# Side-Chain Swaps in a Nanobody Designed Against an MmcQ-like Protein

The target is an MmcQ-like protein from Flavobacteriia.

Target sequence: MNRDQVIHFCENLPHAEATFPFDEHTLVFKIAGKMFALLPLEKDPQMGLKFPPDLLEALRDEHPAIFHGAYMNPTHWGGVYLDGTAASGELQTWIKTSYNLVVAKLPRAQRTQYPLLP

Starting nanobody, numbered sequentially rather than by an antibody scheme: EVQLVESGGGLVQPGRSLTLSCAASGFISDFDRLTWYRQAPGKQRELVAFILYELRGYADSVKGRFTISRDNAKNSIYLQMNSLRPEDTALYYCAAAKLGRTKSESGKYYWGQGTQVTVSS

Folding the sequences together gives this model.
Amino acid sequence: MNRDQVIHFCENLPHAEATFPFDEHTLVFKIAGKMFALLPLEKDPQMGLKFPPDLLEALRDEHPAIFHGAYMNPTHWGGVYLDGTAASGELQTWIKTSYNLVVAKLPRAQRTQYPLLP
Amino acid sequence: EVQLVESGGGLVQPGRSLTLSCAASGFISDFDRLTWYRQAPGKQRELVAFILYELRGYADSVKGRFTISRDNAKNSIYLQMNSLRPEDTALYYCAAAKLGRTKSESGKYYWGQGTQVTVSS
């Protein structure tokens, strides 16, 4: 998946909102006001996603599409190349993982409004 | 080089509508991102509306009142502004960007000069 296809996928996730909360150059997708995907538009096609820390550490060592990006908290946020190095199914799985991590940390009163993605 | 020229600004009463136009000297179909910004005196620049590929979005302050559109045949970008408020008073300008596709290709960004919108009784 390229940048355009990723943006299309993210915008069609339930309750996802596309915003520019930091500057005009960084597209952020949010769920319930919390970020789950971050796309710097002035860099090579890439995105930031949230991962479980153990998975992220393993992916950085083993997967050529995963890199140590200068995103938020590097323990939880990893960089992902959008240059074809990752299969589309892998990318969709990682995006859904990021979305579900954010939903799982919402206050209990909010979580029933935001079903986890399958 | 692409030039962007805004038009359609003016003085209007609250509750009225305006349509802003942005004419491009090149093909707007070549751009990945089309944006309207505004800046009031003494304030930071605010993104008002964008088209990014097929995704359209708006600032919360204008949602439901403003609509961005494009006409590739006329190489023009539009901002329909309905239910105008005094707080919408600003210099409005358009921007166009072609985003980088590879590690060695940087994006290209073009800005208009702006058109003044004043909403006052």
């Amino acid at each position: 998946m390229n940048r355009d296809q990723v943006i299309h996928f993210c915008e069609n996730l339930p309750h996802a909102e596309a915003t520019f909360p930091f500057d005009e150059h960084t597209l952020v997708f949010k769920i319930a006001g919390k970020m789950f995907a971050l796309l710097p538009l002035e860099k090579d096609p890439q995105m930031g996603l949230k991962f479980p820390p153990d998975l992220l550490e393993a992916l950085r060592d083993e997967h050529p599409a995963i890199f140590h990006g200068a995103y938020m908290n590097p323990t939880h946020w990893g960089g992902v190349y959008l240059d074809g190095t990752a299969a589309s199914g892998e990318l969709q799985t990682w995006i859904k993982t990021s979305y579900n991590l954010v939903v799982a940390k919402l206050p209990r009163a909010q979580r029933t409004q935001y079903p986890l993605l399958p | 080089e692409v030039q962007l020229v805004e038009s359609g600004g003016g003085l209007v009463q609250p509750g009225r509508s305006l349509t802003l136009s942005c004419a491009a000297s090149g093909f707007i179909s070549d751009f990945d991102r089309l944006t309207w910004y505004r800046q009031a005196p003494g304030k930071q620049r605010e993104l008002v509306a964008f088209i990014l590929y097929e995704l359209r979005g708006y600032a919360d302050s204008v949602k439901g009142r403003f609509t961005i559109s494009r006409d590739n045949a006329k190489n023009s970008i539009y901002l329909q502004m309905n239910s105008l408020r005094p707080e919408d008073t600003a210099l409005y300008y358009c921007a166009a960007a072609k985003l980088g596709r590879t590690k060695s290709e940087s994006g290209k960004y073009y800005w208009g000069q702006g058109t003044q919108v004043t909403v006052s009784s």

Every structure and every effect on binding described here is computed, not measured.

## CDR3 and the target's Leu41–Glu42 loop

The first variant carries Y109W in CDR3, where the binder's Tyr109 rests against Glu42 in a target loop. The swap is predicted to be harmless but no real gain, so the starting design is kept.

Trp109 forms a hydrogen bond to Glu42 in place of the packing contact. Elsewhere, the binder's Leu47 loses touch with target Phe20, and its Leu99 with target Arg3. Either aromatic residue seems acceptable here, perhaps because the gains and losses cancel.

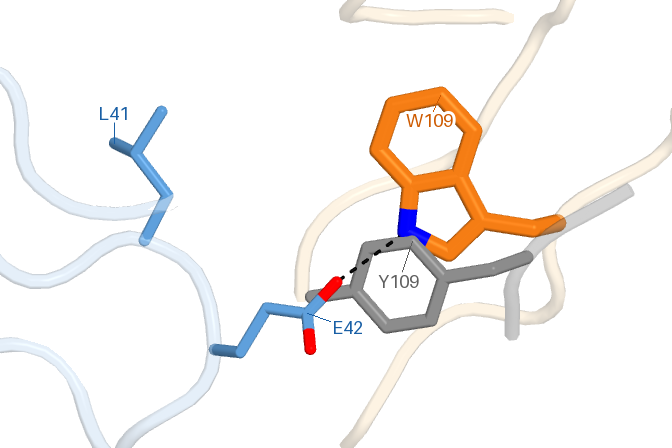
Y109W is shown beside target Leu41 and Glu42, with the old side chain in gray, the new one in orange and the target's residues in blue. Only one of the repeated predictions is pictured each time, with dashes for its possible hydrogen bonds; some don't hold up in repeat predictions, and the text doesn't count them.

The swap G107S adds a small polar side chain at a CDR3 glycine that has no steady contact with the target. It is predicted to be helpful, and this variant becomes the best design so far.

Ser107 only grazes target Leu41, but other contacts shift. The binder's Leu52 gains packing against target Leu27, and its Tyr109 moves from target Glu42 to His25. Serine allows fewer backbone conformations than glycine, so it may favor a loop shape that seats the binder better. Its own slight contact hardly explains the gain.

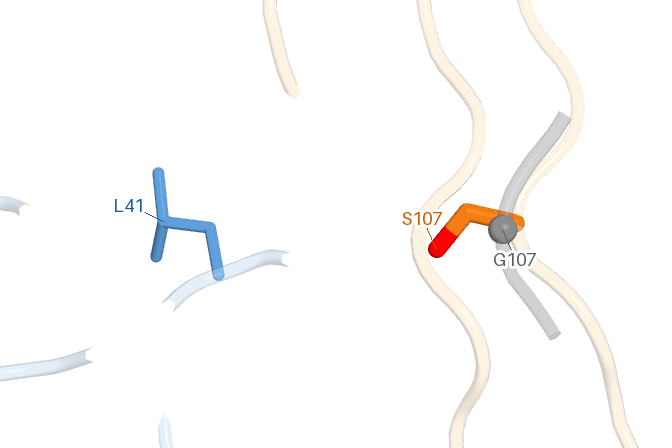
G107S is shown with target Leu41.

With Ser107 in place, L99F changes a CDR3 leucine that lies against target Arg3 and Leu41. This swap is predicted to be very harmful, and Leu99 stays.

The variant cannot be placed on the target with confidence, so there are no new contacts to examine. Both residues are hydrophobic, which suggests a problem of shape: a broad, rigid ring may not fit where the branched leucine does.

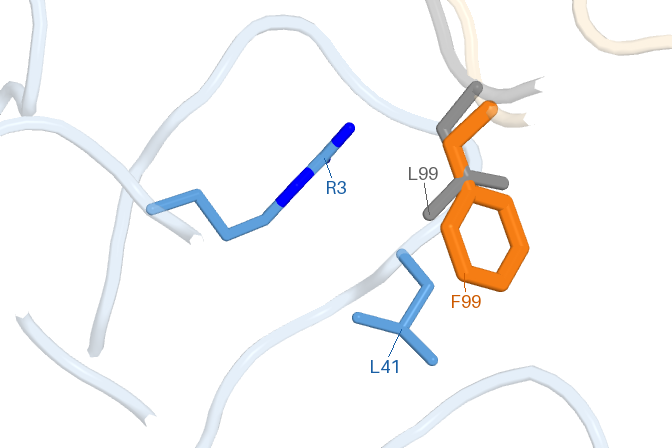
L99F is shown with target Arg3 and Leu41.

## CDR2 and the target's N-terminal helix

In CDR2, the binder's Tyr53 packs against Arg3, Asp4 and Ile7 on a target helix. Y53N exchanges its ring for a short amide and is predicted to be strongly harmful, so the swap is dropped.

No reliable model of the complex emerges. A tyrosine ring can cover both an isoleucine and the carbon-rich stems of charged side chains, and asparagine is probably too small and polar to do the same.

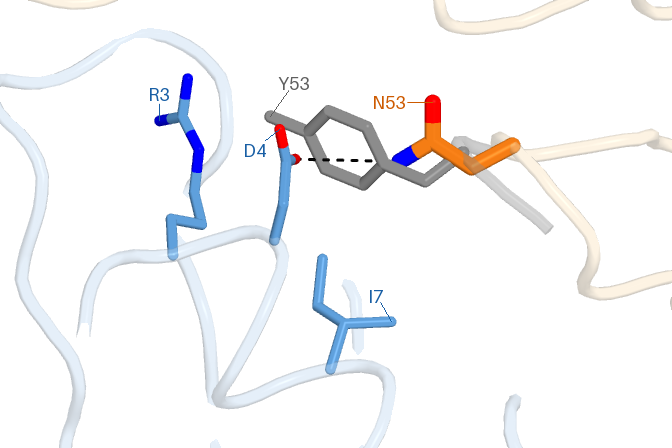
Y53N is shown with target Arg3, Asp4 and Ile7.

Y53D puts a negative charge in place of the same tyrosine, next to the target's Arg3, Asp4 and Ile7. The predicted effect is again very harmful, and Tyr53 is retained.

The binding geometry is left uncertain. Aspartate could in principle pair with Arg3, but it would also sit near the like charge of Asp4 and offer little to Ile7. Since neutral asparagine also fares badly, loss of the ring's packing is the simpler explanation.

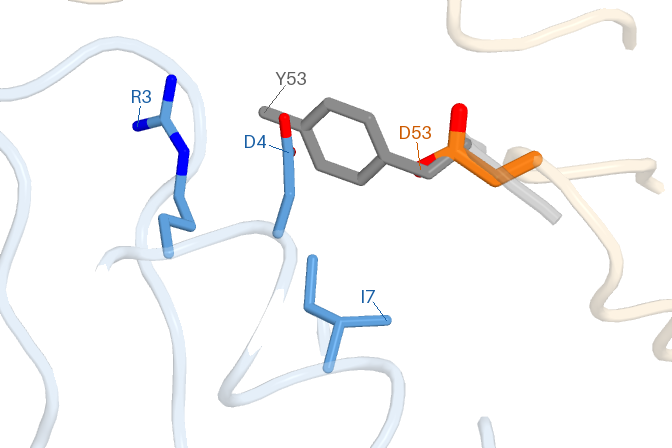
Y53D is shown with target Arg3, Asp4 and Ile7.

Y53H substitutes a different aromatic ring for the tyrosine that covers target Arg3, Asp4 and Ile7. It too is predicted to be severely harmful, leaving the G107S variant as the best design so far.

The calculation finds no dependable placement for this binder. Histidine is smaller and more polar than tyrosine, so aromatic character alone appears insufficient. The size and hydrophobic area of the ring probably matter.

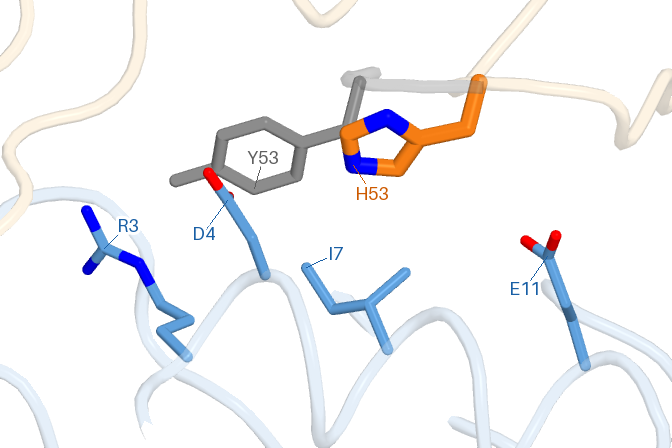
Y53H is shown with target Arg3, Asp4, Ile7 and Glu11.

One position along, E54S replaces a binder glutamate that only brushes Glu11 on the same target helix. The swap is predicted to be helpful, and the best design so far now carries both G107S and E54S.

Ser54 forms a hydrogen bond to Glu11. The likely reason for the gain is that two neighboring carboxylates repel each other, whereas a hydroxyl can donate a hydrogen bond to a carboxylate. This one swap cannot separate the value of removing the charge from that of adding the bond.

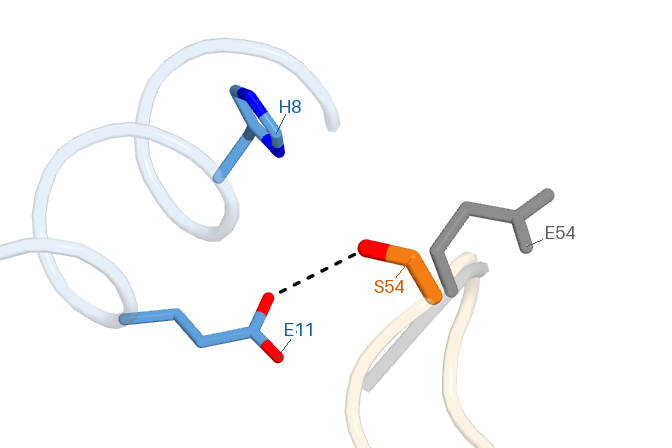
E54S is shown with target His8 and Glu11.

## Packing around target Arg3

L99D introduces a carboxylate where the binder's Leu99 meets target Arg3 and Leu41. It is predicted to be highly harmful and is not carried forward.

The modelled complex is too uncertain to show whether a salt bridge to Arg3 forms. Taken with L99F, the result suggests that this position needs a nonpolar side chain of about leucine's size and shape. A nearby arginine does not by itself make a good site for an acid.

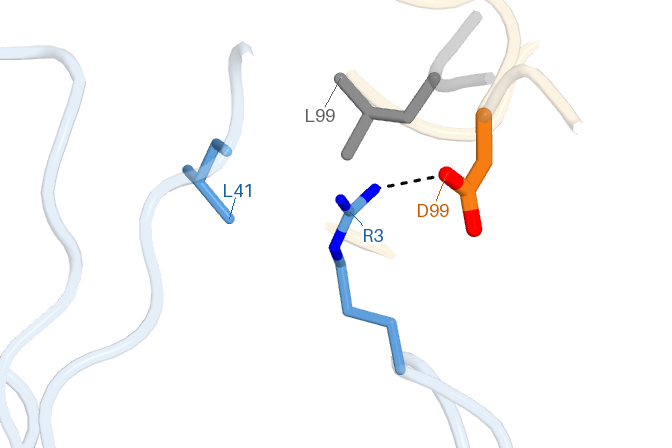
L99D is shown with target Arg3 and Leu41.

Y53D is now made with Ser54 as its neighbor, again replacing the ring that lies on target Arg3, Asp4 and Ile7. In this setting the swap is still predicted to be very harmful, and the tyrosine stays.

Once more there is no trustworthy structure. With the binder's Glu54 gone, the earlier result is hard to blame on two adjacent acids in CDR2, and lost packing remains the likelier cause.

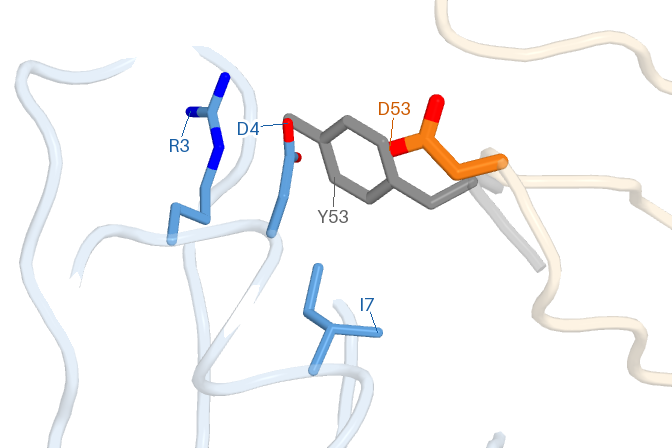
Y53D is shown with Arg3, Asp4 and Ile7 of the target.

## The target's Phe20–His25 loop

F50A trims a CDR2 phenylalanine, which packs against target Phe20, down to a methyl side chain. The prediction is that this is strongly harmful, so Phe50 is kept.

The variant has no well-defined position on the target. In the starting design the binder's Arg33, Leu47 and Phe50 all gather around target Phe20, and removing the ring probably leaves a gap in that cluster that alanine cannot fill.

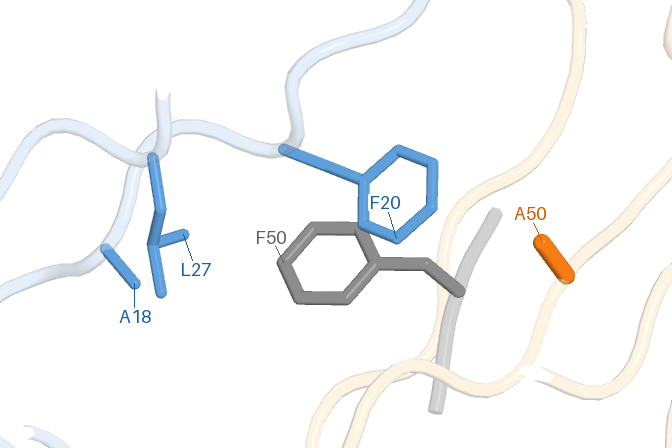
F50A is shown with target Ala18, Phe20 and Leu27.

R33S shortens a CDR1 arginine that lies against target Phe20 and Leu41 and donates a hydrogen bond to the backbone of target Glu24. The swap is predicted to be harmful, though less so than F50A, and Arg33 remains.

Ser33 makes no lasting contact with the target. The binder's Tyr37 loses a hydrogen bond to target Glu24, its Leu47 loses packing on that residue, and its Ser54 loses the bond to target Glu11. In exchange, binder Ser107 bonds to the backbone of target Leu41, while binder Tyr109 bonds to target His25 and touches Glu42. These additions apparently cannot replace an arginine long enough to bridge two target loops.

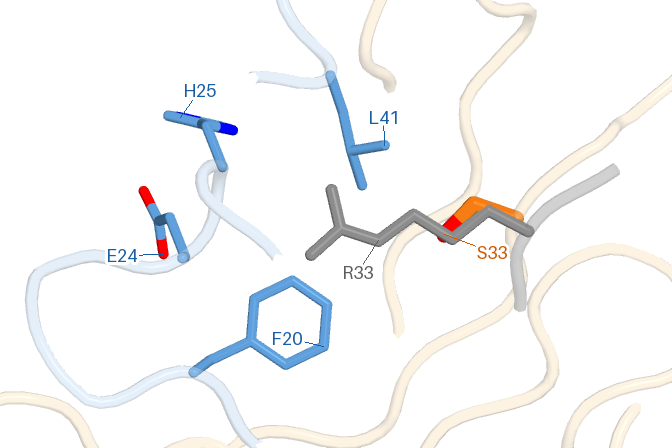
R33S is shown with target Phe20, Glu24, His25 and Leu41.

## The patch between the target's helix and strands

The binder's Leu55, in CDR2, touches Ile7 and Glu11 on the target's helix and Ala18 and Leu27 on its strands. L55V makes this side chain one carbon shorter. It is predicted to be harmful and is set aside.

Val55 keeps the helix contacts but no longer reaches Ala18 or Leu27. The binder's Ser54 switches its hydrogen bond from target Glu11 to His8, its Tyr53 loses target Arg3, and its Arg33 loses target Leu41. New packing of binder Phe50 on target Ala18 and a salt bridge from binder Lys63 to target Glu17 do not make up the difference. Valine seems too short to span the patch.

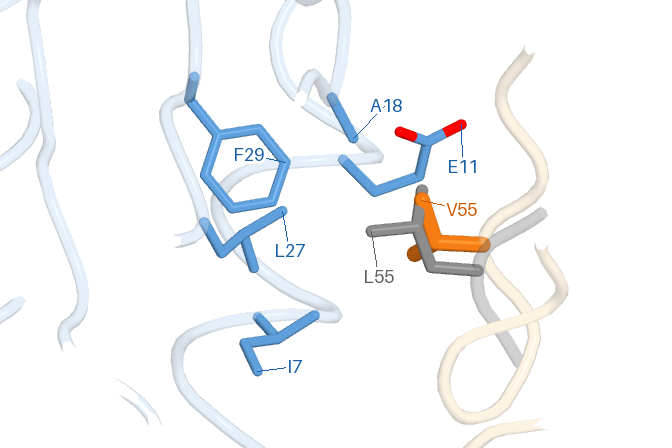
L55V is shown with target Ile7, Glu11, Ala18, Leu27 and Phe29.

L55F instead enlarges the leucine that sits among target Ile7, Glu11, Ala18 and Leu27. This swap is predicted to be severely harmful, so the best design so far keeps Leu55.

No convincing arrangement of the two proteins is found, possibly because the ring is too bulky for the space. With a smaller and a larger hydrophobic residue both disfavored, fit seems to matter more here than hydrophobicity alone.

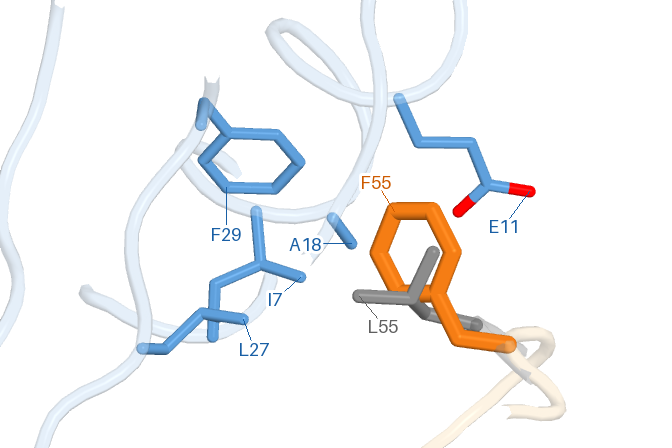
L55F is shown with target Ile7, Glu11, Ala18, Leu27 and Phe29.

## The start of the target's helix and its Asp44 loop

Y53P places a proline at the binder position whose tyrosine covers target Arg3, Asp4 and Ile7. It is predicted to be very harmful and is not adopted.

The complex cannot be modelled reliably. Like the other replacements at this position, proline lacks tyrosine's broad packing surface, and its constrained backbone may also distort CDR2.

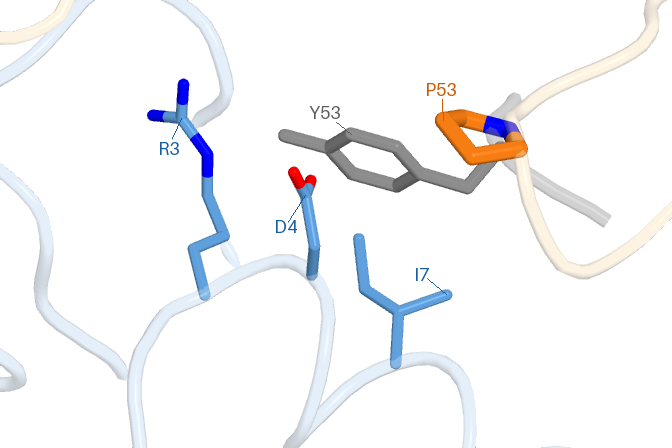
Y53P is shown with target Arg3, Asp4 and Ile7.

G100N adds an amide side chain to a CDR3 glycine whose backbone forms a hydrogen bond with target Arg3. The swap is predicted to be helpful, and it joins G107S and E54S in the best design so far.

Asn100 preserves the backbone bond and adds side-chain hydrogen bonds to target Arg3 and Asp44. The binder's framework Arg45 also gains packing against target Glu24. An amide can accept a hydrogen bond from arginine and donate one to aspartate, which probably suits it to a site between opposite charges.

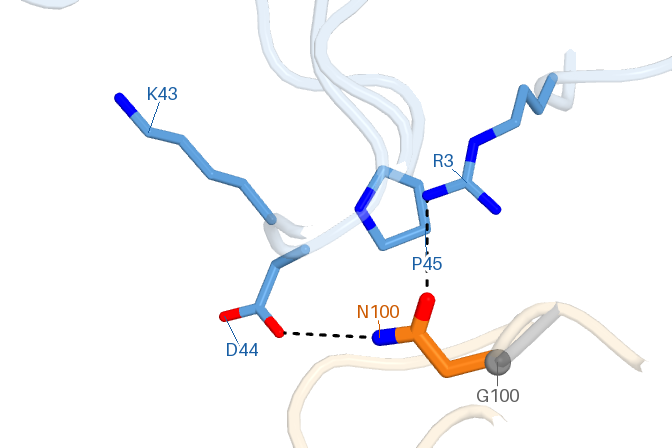
G100N is shown with target Arg3, Lys43, Asp44 and Pro45.

R101M removes the charge from the adjacent CDR3 arginine, which makes only glancing contact with target Pro45. The predicted effect is harmful, and Arg101 stays.

Met101 lightly touches target Asn2 and Pro45, and the binder's Arg45 loses its packing against target Glu24. These small changes do not clearly explain the result, although the positive charge may be useful near the acidic residues of this target loop.

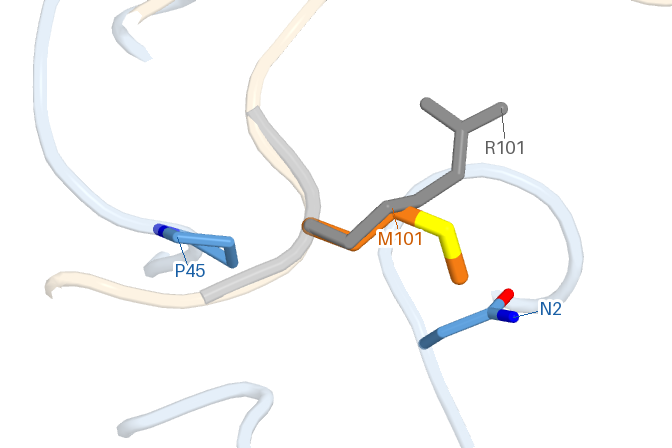
R101M is shown with target Asn2 and Pro45.

Y53D is made again, this time with the binder's Asn100 also holding target Arg3, while Tyr53 still rests on target Arg3, Asp4 and Ile7. The swap is predicted to be highly harmful here as well, and the tyrosine is retained.

The binder's placement is again unresolved. The added hydrogen bonds from CDR3 apparently cannot compensate for losing the ring on the helix.

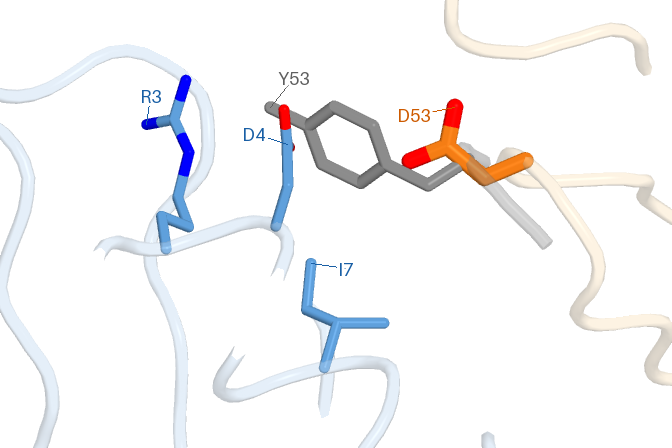
Y53D is shown alongside target Arg3, Asp4 and Ile7.

## The whole interface

The best design overall carries E54S, G100N and G107S. It is predicted to be far better than the starting design, and its interface is modelled with confidence.

Final sequence: EVQLVESGGGLVQPGRSLTLSCAASGFISDFDRLTWYRQAPGKQRELVAFILYSLRGYADSVKGRFTISRDNAKNSIYLQMNSLRPEDTALYYCAAAKLNRTKSESSKYYWGQGTQVTVSS

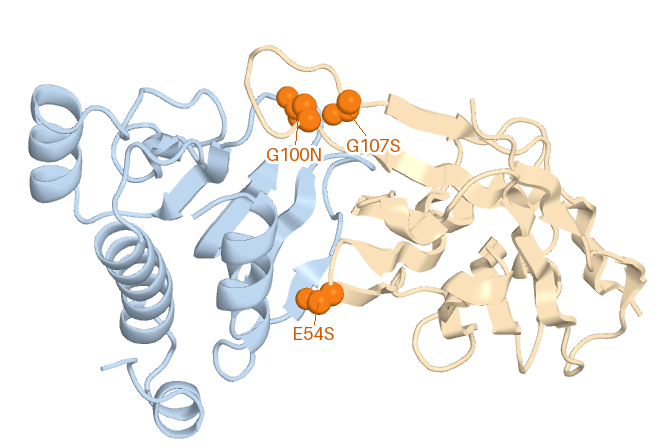
The final complex is shown with the target in pale blue, the binder in pale orange and the side chains changed by E54S, G100N and G107S as orange spheres.

The predictions favor a binder built on closely fitted packing. Its key positions are a large aromatic Tyr53 on the target's helix, an aromatic Phe50 against target Phe20, and medium-sized aliphatic residues, Leu55 between the target's helix and strands and Leu99 beside target Arg3. The binder's long Arg33 links target Phe20, Glu24 and Leu41. Its framework Tyr37, Arg45 and Leu47 also contact the target's Phe20–Glu24 loop, though no swap tests them.

Around this core, the predictions favor small, neutral, polar side chains on the binder: serine at 54 facing target Glu11, asparagine at 100 between target Arg3 and Asp44, and serine rather than glycine at 107. They prefer arginine to methionine at 101, and in the starting design they accept tyrosine or tryptophan at 109. They disfavor shrinking the core side chains, enlarging Leu55 or Leu99 to phenylalanine, placing an acid beside target Glu11, and trading a packing residue for aspartate near target Arg3.